Fitting a helical minibinder to a bleomycin resistance protein

The site on this bleomycin resistance protein from Pseudomonadota poses a mixed chemical problem. It is built mostly from loops, where aromatic rings and prolines lie among charged side chains and exposed backbone. A binder has to cover the greasy patches while offering partners to the polar groups it buries.

Target sequence: MSTTEQATATVESASFDSAIPILRMFDERKAREFYLDFLGFSVEFEHRFEADLPLYLGISRNGLHLHLSEHHGDACPGAAVFIPTRNIEQLRDELIGKQYGYARPDIVQQGWGKVLEVCDPFGNRIRFCES

Starting binder, 73 residues: GEEEEEDFEEYEEELMQRYFSEYMYYFYYIMELINYLLYKLGGRSKKSYRLYKKIYDILYYIAKYIIKKKIKQ

In silico complex, binder last:
């Protein structure tokens, strides 16, 4: 009796897209200066229930997405984010040309790759790495 | 080699002192506590947010002064 074979539906487990880190910010102007003007992100969305309430920003650059929150409890100060990167020398040259504050972006050779780490105004460490 | 190991230690120490200076690190943890306390007292209100921002501006100025003084030492 070979006439009743049906394609069995595959039970799909949950699937996920890339994680989006949520980073704590304490001042909108300083955050925009660092993430938009210095790191070259664009704003995807911003949300504030009303004027004079905490801001929540969604930002992105070339496939990298981050959220920045003024809401207490959304994240702790001093988080670190590891970001696999291509063309890290071009990123270094871009950032040096912008001369943001004290920033002296430099590539450091590590065992796992070339690392370029910058620190935002709130102590978050953004660690770009190209293997 | 020895040069690579020394460069790594210098890089790590420089980043630790530059981005996580003792005063700015504690400054942001203090601000987080203040934000929580204002939220507990006044909820998610405009008055609480405006007071938080005023406190932030004052304490940030003080923190920059302390950091500037330490750098000149």
């Amino acid at each position: 009796m070979s006439t009743t074979e049906q394609a069995t539906a595959t039970v799909e487990s949950a699937s996920f897209d890339s994680a989006i880190p949520i980073l704590r910010m304490f001042d909108e102007r300083k955050a925009r200066e660092f993430y938009l003007d210095f790191l070259g992100f664009s704003v995807e969305f911003e949300h504030r229930f009303e004027a004079d309430l905490p801001l929540y920003l969604g930002i992105s650059r070339n496939g990298l997405h981050l959220h920045l929150s003024e809401h207490h409890g959304d994240a702790c100060p001093g988080a670190a984010v590891f970001i696999p990167t291509r063309n890290i020398e071009q990123l270094r040259d871009e950032l040096i040309g912008k001369q943001y504050g004290y920033a002296r972006p430099d590539i450091v050779q590590q065992g796992w790759g070339k690392v370029l780490e910058v620190c935002d105004p709130f102590g978050n460490r953004i660690r770009f790495c190209e293997s | 080699g020895e040069e690579e190991e020394e460069d790594f230690e210098e890089y790590e120490e420089e980043l630790m002192q530059r981005y996580f200076s003792e005063y700015m690190y504690y400054f942001y943890y203090i601000m987080e506590l203040i934000n929580y306390l204002l939220y507990k007292l006044g909820g998610r209100s405009k008055k609480s947010y405006r007071l938080y921002k005023k406190i932030y501006d004052i304490l940030y100025y003080i923190a920059k002064y302390i950091i500037k003084k330490k750098i000149k030492q």

All structures and binding outcomes here are computed, and none comes from an experiment. Each variant is compared with the template, the best design so far, which is initially the starting binder. Substitutions always refer to the binder, whose two helices meet at a short loop.

The first variant is S45W+Y49H. Loop residue S45 grazes target L53, while Y49, in the second helix, lies against target D52, L53, P54 and E70 and hydrogen-bonds to E70. If these substitutions are made, the binder is predicted to bind worse. The pose shifts, W45 finds no steady partner, and H49 bonds to the target's D52 backbone instead. The smaller ring may fill this patch less well.

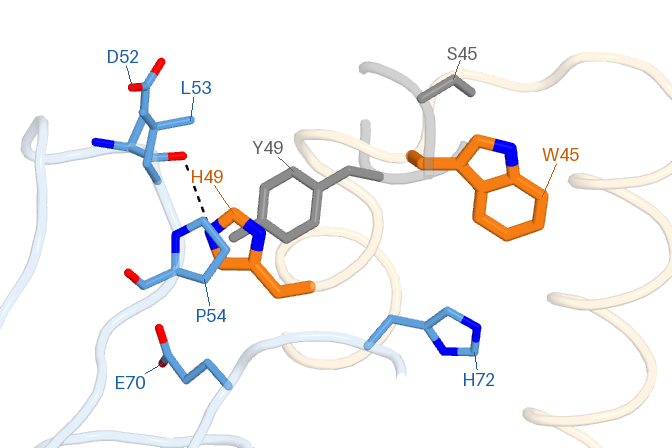
S45W+Y49H near target D52, L53, P54 and E70, with the old binder laid onto the new pose; old side chains are gray, new ones orange and target residues blue. In every panel, a dashed line is a polar contact in that particular model; the text goes by what most predictions agree on, which may be fewer bonds.

In Y11L+K53Y, Y11 has no steady contact, while K53 forms salt bridges with target D27 and E70 and bonds to the backbone of target F26. My read is a large loss in predicted affinity. No reliable pose emerges. Removing a positive charge from between two carboxylates is the likelier cause.

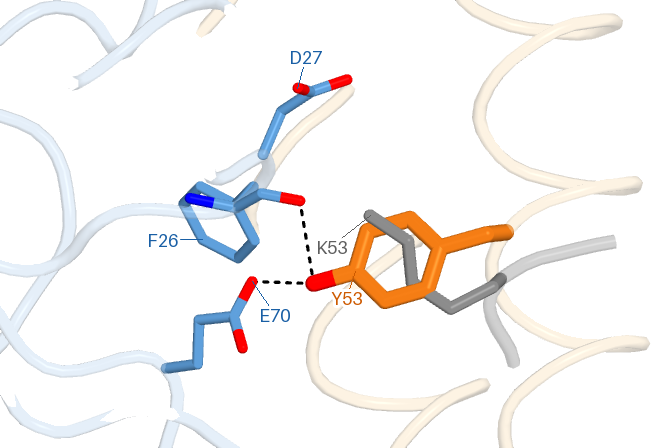
K53Y beside target F26, D27 and E70.

Y49L+K53Y replaces both the ring on the target's L53 and P54 and that same bridging lysine. Bottom line: far poorer predicted binding. Again the pose is uncertain. K53Y is common to both collapses, which implicates it without isolating it.

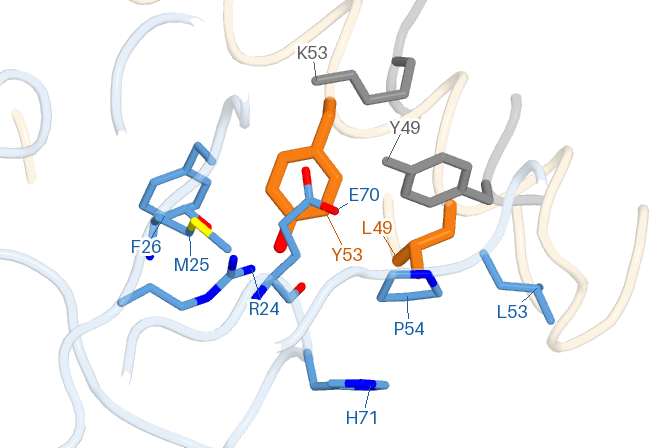
Y49L+K53Y laid onto the earlier design's pose, near target F26, L53, P54 and E70.

F8L+L15K+R18K alters the first helix, where only R18 of the three has a steady contact, a hydrogen bond to the backbone of target Y102. This yields a binder expected to grip about as firmly as the template, which stays. None of the new residues engages the target, so that bond appears dispensable.

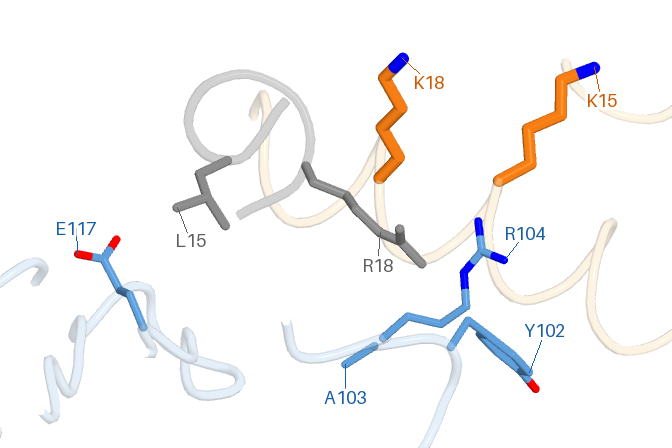
L15K and R18K near target Y102, A103 and R104.

In Y19F+Y29M, Y19 makes no lasting contact, and Y29 rests on target P77 and bonds to its backbone. The variant's computed affinity is seemingly about the same, and it is not kept. M29 only brushes the proline, suggesting that a ring is optional here.

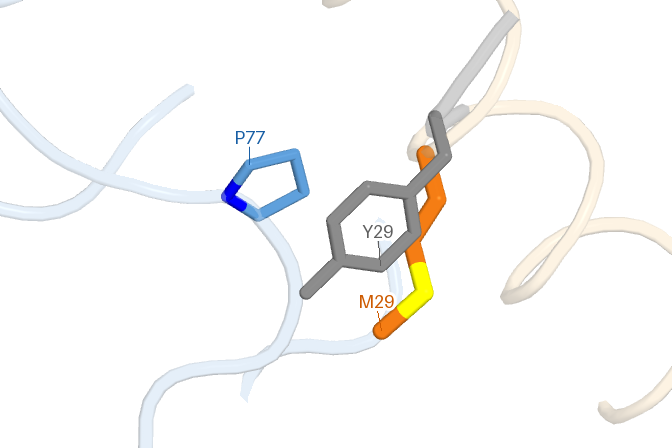
Y29M beside target P77.

Next is Y28W+N35D. Y28 nestles among target F26, P77, P121 and F122, and N35 leans on target H72. With these substitutions the binder should bind about equally well, according to the prediction, so the template stands. W28 keeps the tyrosine's contacts, including a bond to the P121 backbone, and D35 pairs with target R24. There seems to be room for a larger ring, but no evident reward.

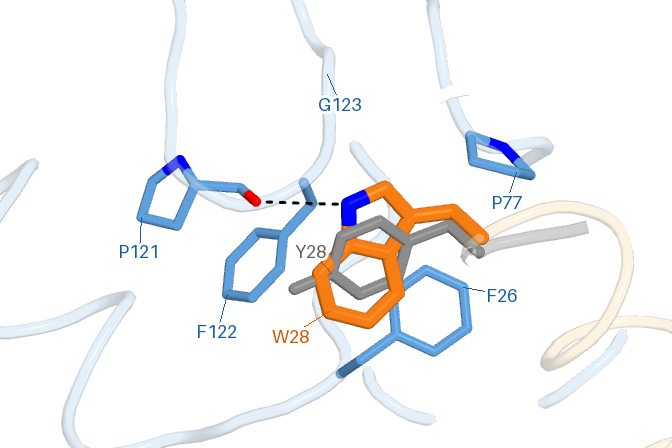
Y28W among target F26, P77, P121, F122 and G123.

Y49R+Y52D removes the ring covering target L53 and P54, along with a tyrosine that skims target R24 and F26. I read this as a large drop in modelled affinity. There is no dependable pose to inspect, though two new charges plausibly suit these partly nonpolar surfaces badly.

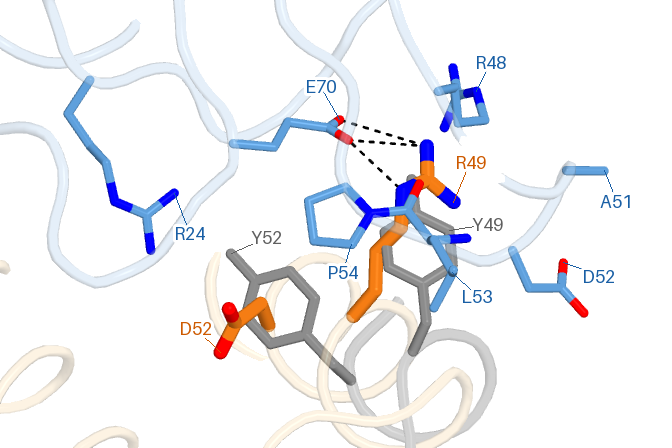
Y49R+Y52D near target R24, D52, L53, P54 and E70.

In M31N+R44I, M31 sits against target F26 and loop residue R44 hydrogen-bonds to target H71. The upshot is poorer predicted binding. N31 still meets F26, but an amide is probably an inferior partner for a phenyl ring. I44 gives up the hydrogen bond and scarcely reaches target L53 and P54.

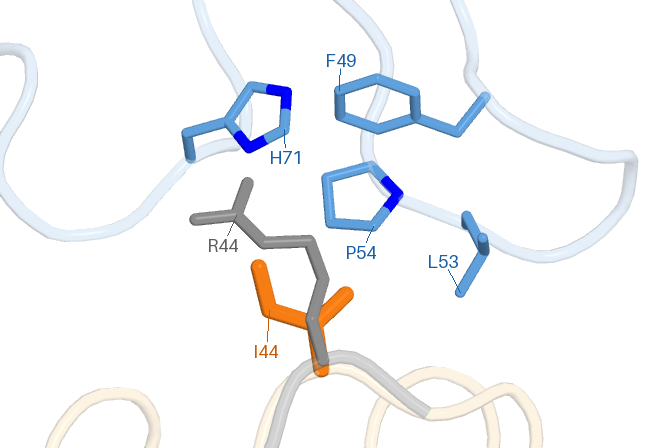
R44I near target F49, L53, P54 and H71.

N35R+Y60Q changes residues that lie on target H72 and K30, respectively. It yields a binder predicted to grip less firmly. R35 stays on H72, while Q60 hardly touches K30. Lost cover over the lysine could be responsible, as could a positive charge placed near target R24.

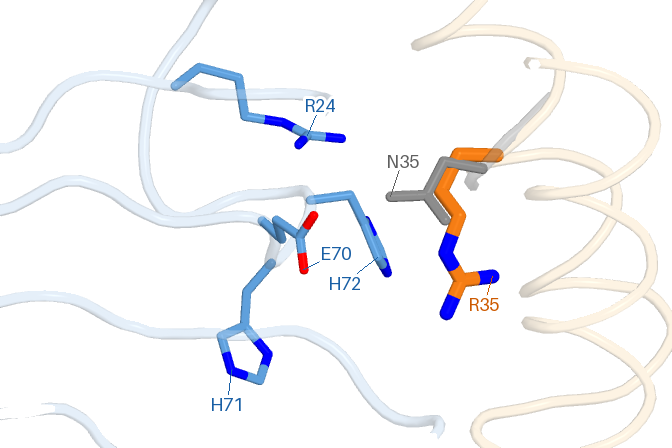
N35R near target R24, E70, H71 and H72.

Y19K+Y49W pairs a position without steady contacts with the tyrosine on target D52, L53, P54 and E70. Predicted affinity appears higher, and this variant becomes the template. W49 covers the same residues without the hydrogen bond to E70, K19 stays free, and binder E14 now reaches target R104. The broader indole probably fits the patch better, although the two substitutions are not separated.

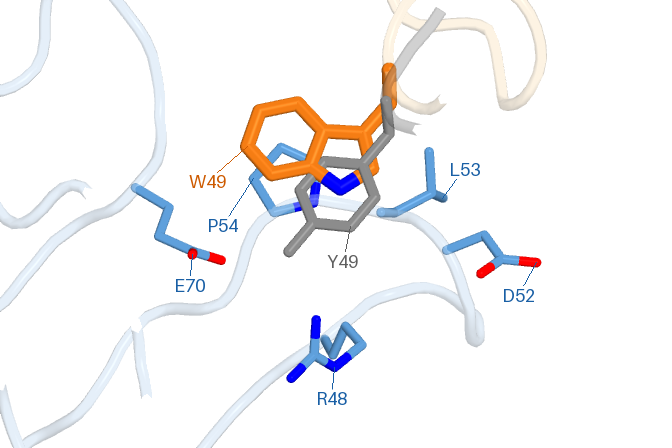
Y49W against target D52, L53, P54 and E70.

E14W+K46Y+R50L replaces three charged residues, which form salt bridges with target R104, E50 and D52, in that order. If they are replaced, the binder is expected to bind worse. W14 remains on R104, Y46 keeps only target L53, and L50 just grazes D52. Nonpolar contact apparently cannot repay the lost ion pairs.

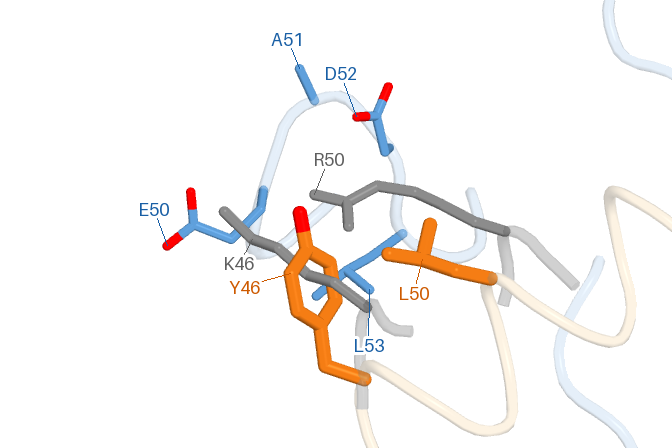
K46Y and R50L near target E50, A51, D52 and L53.

In E32D+Y36G, E32 pairs with target R24, bonds to the target's G73 backbone and touches its P77, while Y36 lies on target H72. My read is a probable gain in computed affinity, and the variant is adopted as the template. D32 keeps the salt bridge, touches target F26 and P77, and makes a backbone hydrogen bond with H72, which G36 barely contacts. Smaller side chains may let the helix seat more snugly.

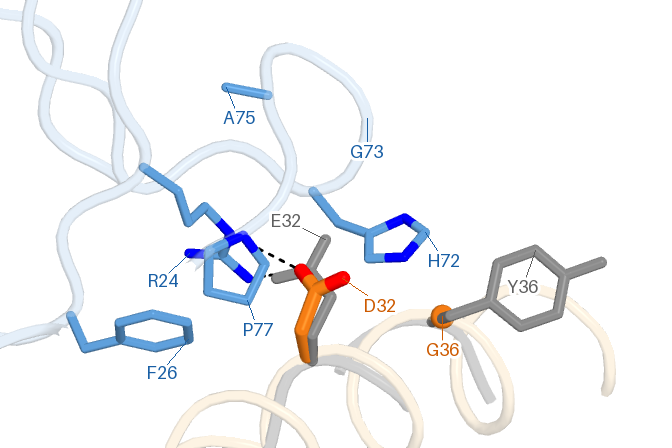
E32D+Y36G near target R24, F26, H72, G73 and P77.

R44W+Y60K changes an arginine now bonded to the backbone of target H72 and a tyrosine that both covers and hydrogen-bonds to target K30. The net prediction is poorer binding. W44 only brushes target F49, and K60 turns to target D27. That new salt bridge seemingly fails to replace what is lost.

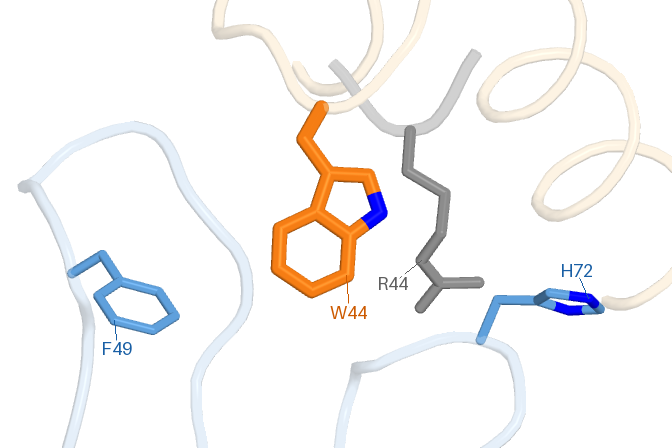
R44W near target F49 and H72.

R44H+K46R alters the same loop arginine and the lysine that pairs with target E50 and touches target L53. The resulting binder is modelled as gripping about as firmly, leaving the template in place. H44 has no steady contact, while R46 keeps both partners and adds target F49. The bond from position 44 may be expendable, or R46 may compensate.

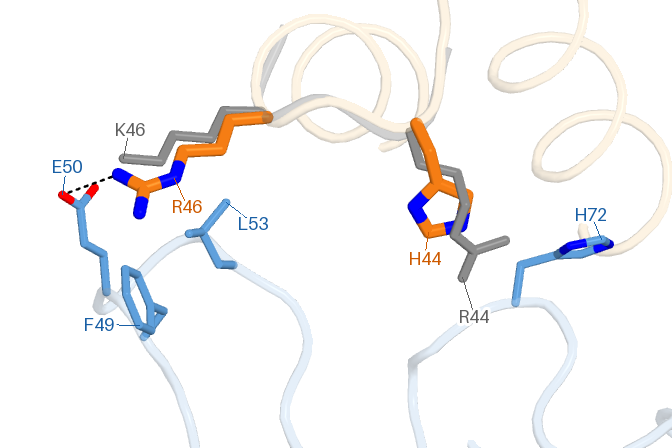
R44H+K46R near target F49, E50, L53 and H72.

In E2I+E14D+Y25T, E2 has no steady partner, E14 rests on target R104 and Y25 on target G78. Computed affinity seems higher, making this the template. I2 stays free, D14 bonds to the R104 backbone, and T25 meets target G123. Binder R18 also gains target A103 and R104, and Y29 takes up G78. Shorter side chains may again allow a closer fit, but no single substitution can be credited.

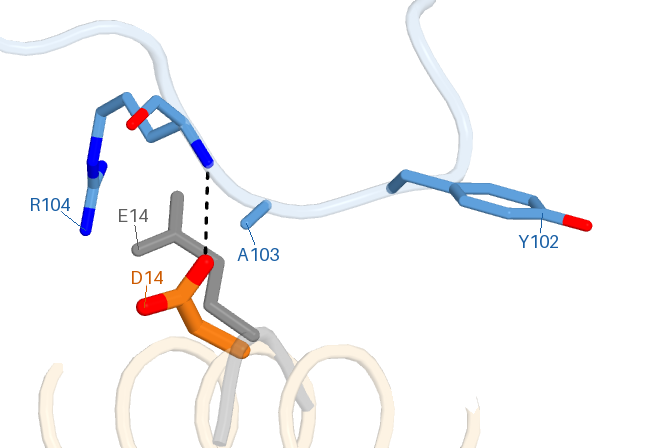
E14D beside target Y102, A103 and R104.

T25Q+W49V replaces the threonine on target G123 and the indole spanning target L53, P54 and E70. With this pair, the binder is predicted to bind worse. Q25 barely reaches G123, V49 retains only L53, and R18 loses its new contacts. Valine is presumably too small for the patch.

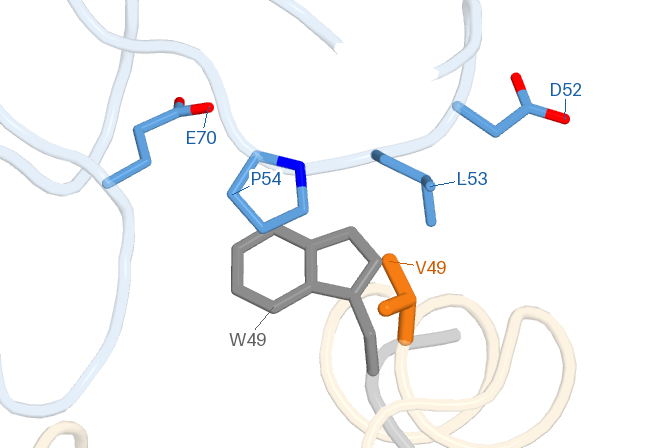
W49V near target D52, L53, P54 and E70.

M31N+Y60E alters the methionine on target F26 and the tyrosine on target K30. I read it as a probable loss in predicted affinity. N31 nearly leaves F26, and E60 forms a salt bridge with K30, though binder K64 now sits near that like charge. Nonpolar cover may matter more here than ion pairing.

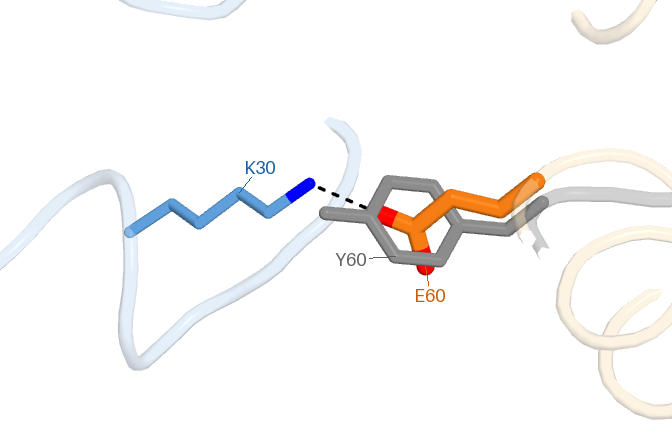
Y60E beside target K30.

The best design combines E2I+E14D+Y19K+Y25T+E32D+Y36G+Y49W. It is predicted to bind far better than the start, with a confidently modelled interface.

Final sequence: GIEEEEDFEEYEEDLMQRKFSEYMTYFYYIMDLINGLLYKLGGRSKKSWRLYKKIYDILYYIAKYIIKKKIKQ

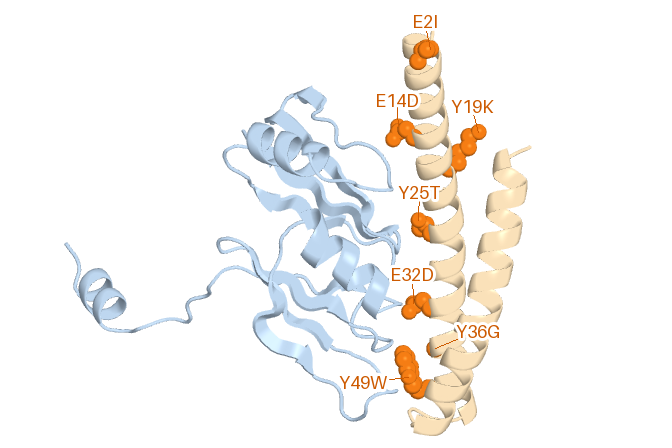
The final complex, with the target pale blue, the binder pale orange and side chains that differ from the start as orange spheres.

The predictions favor a large aromatic at binder position 49, preferably tryptophan, over target L53, P54 and E70. They also favor an aromatic at 28 and methionine at 31 around target F26, and tyrosine at 60 on target K30. On the polar side, they favor aspartate at 32 facing target R24, positive charges at 46 and 50 facing target E50 and D52, and compact residues at 14, 25 and 36. Lysine at 53 seems worth keeping, although it makes no steady contact in the final model.

With the caution that substitutions always came in groups, the predictions disfavor small or charged residues at 49, tyrosine at 53, asparagine at 31, glutamine or charged residues at 60, hydrophobic residues at 44, and trading salt bridges for nonpolar bulk.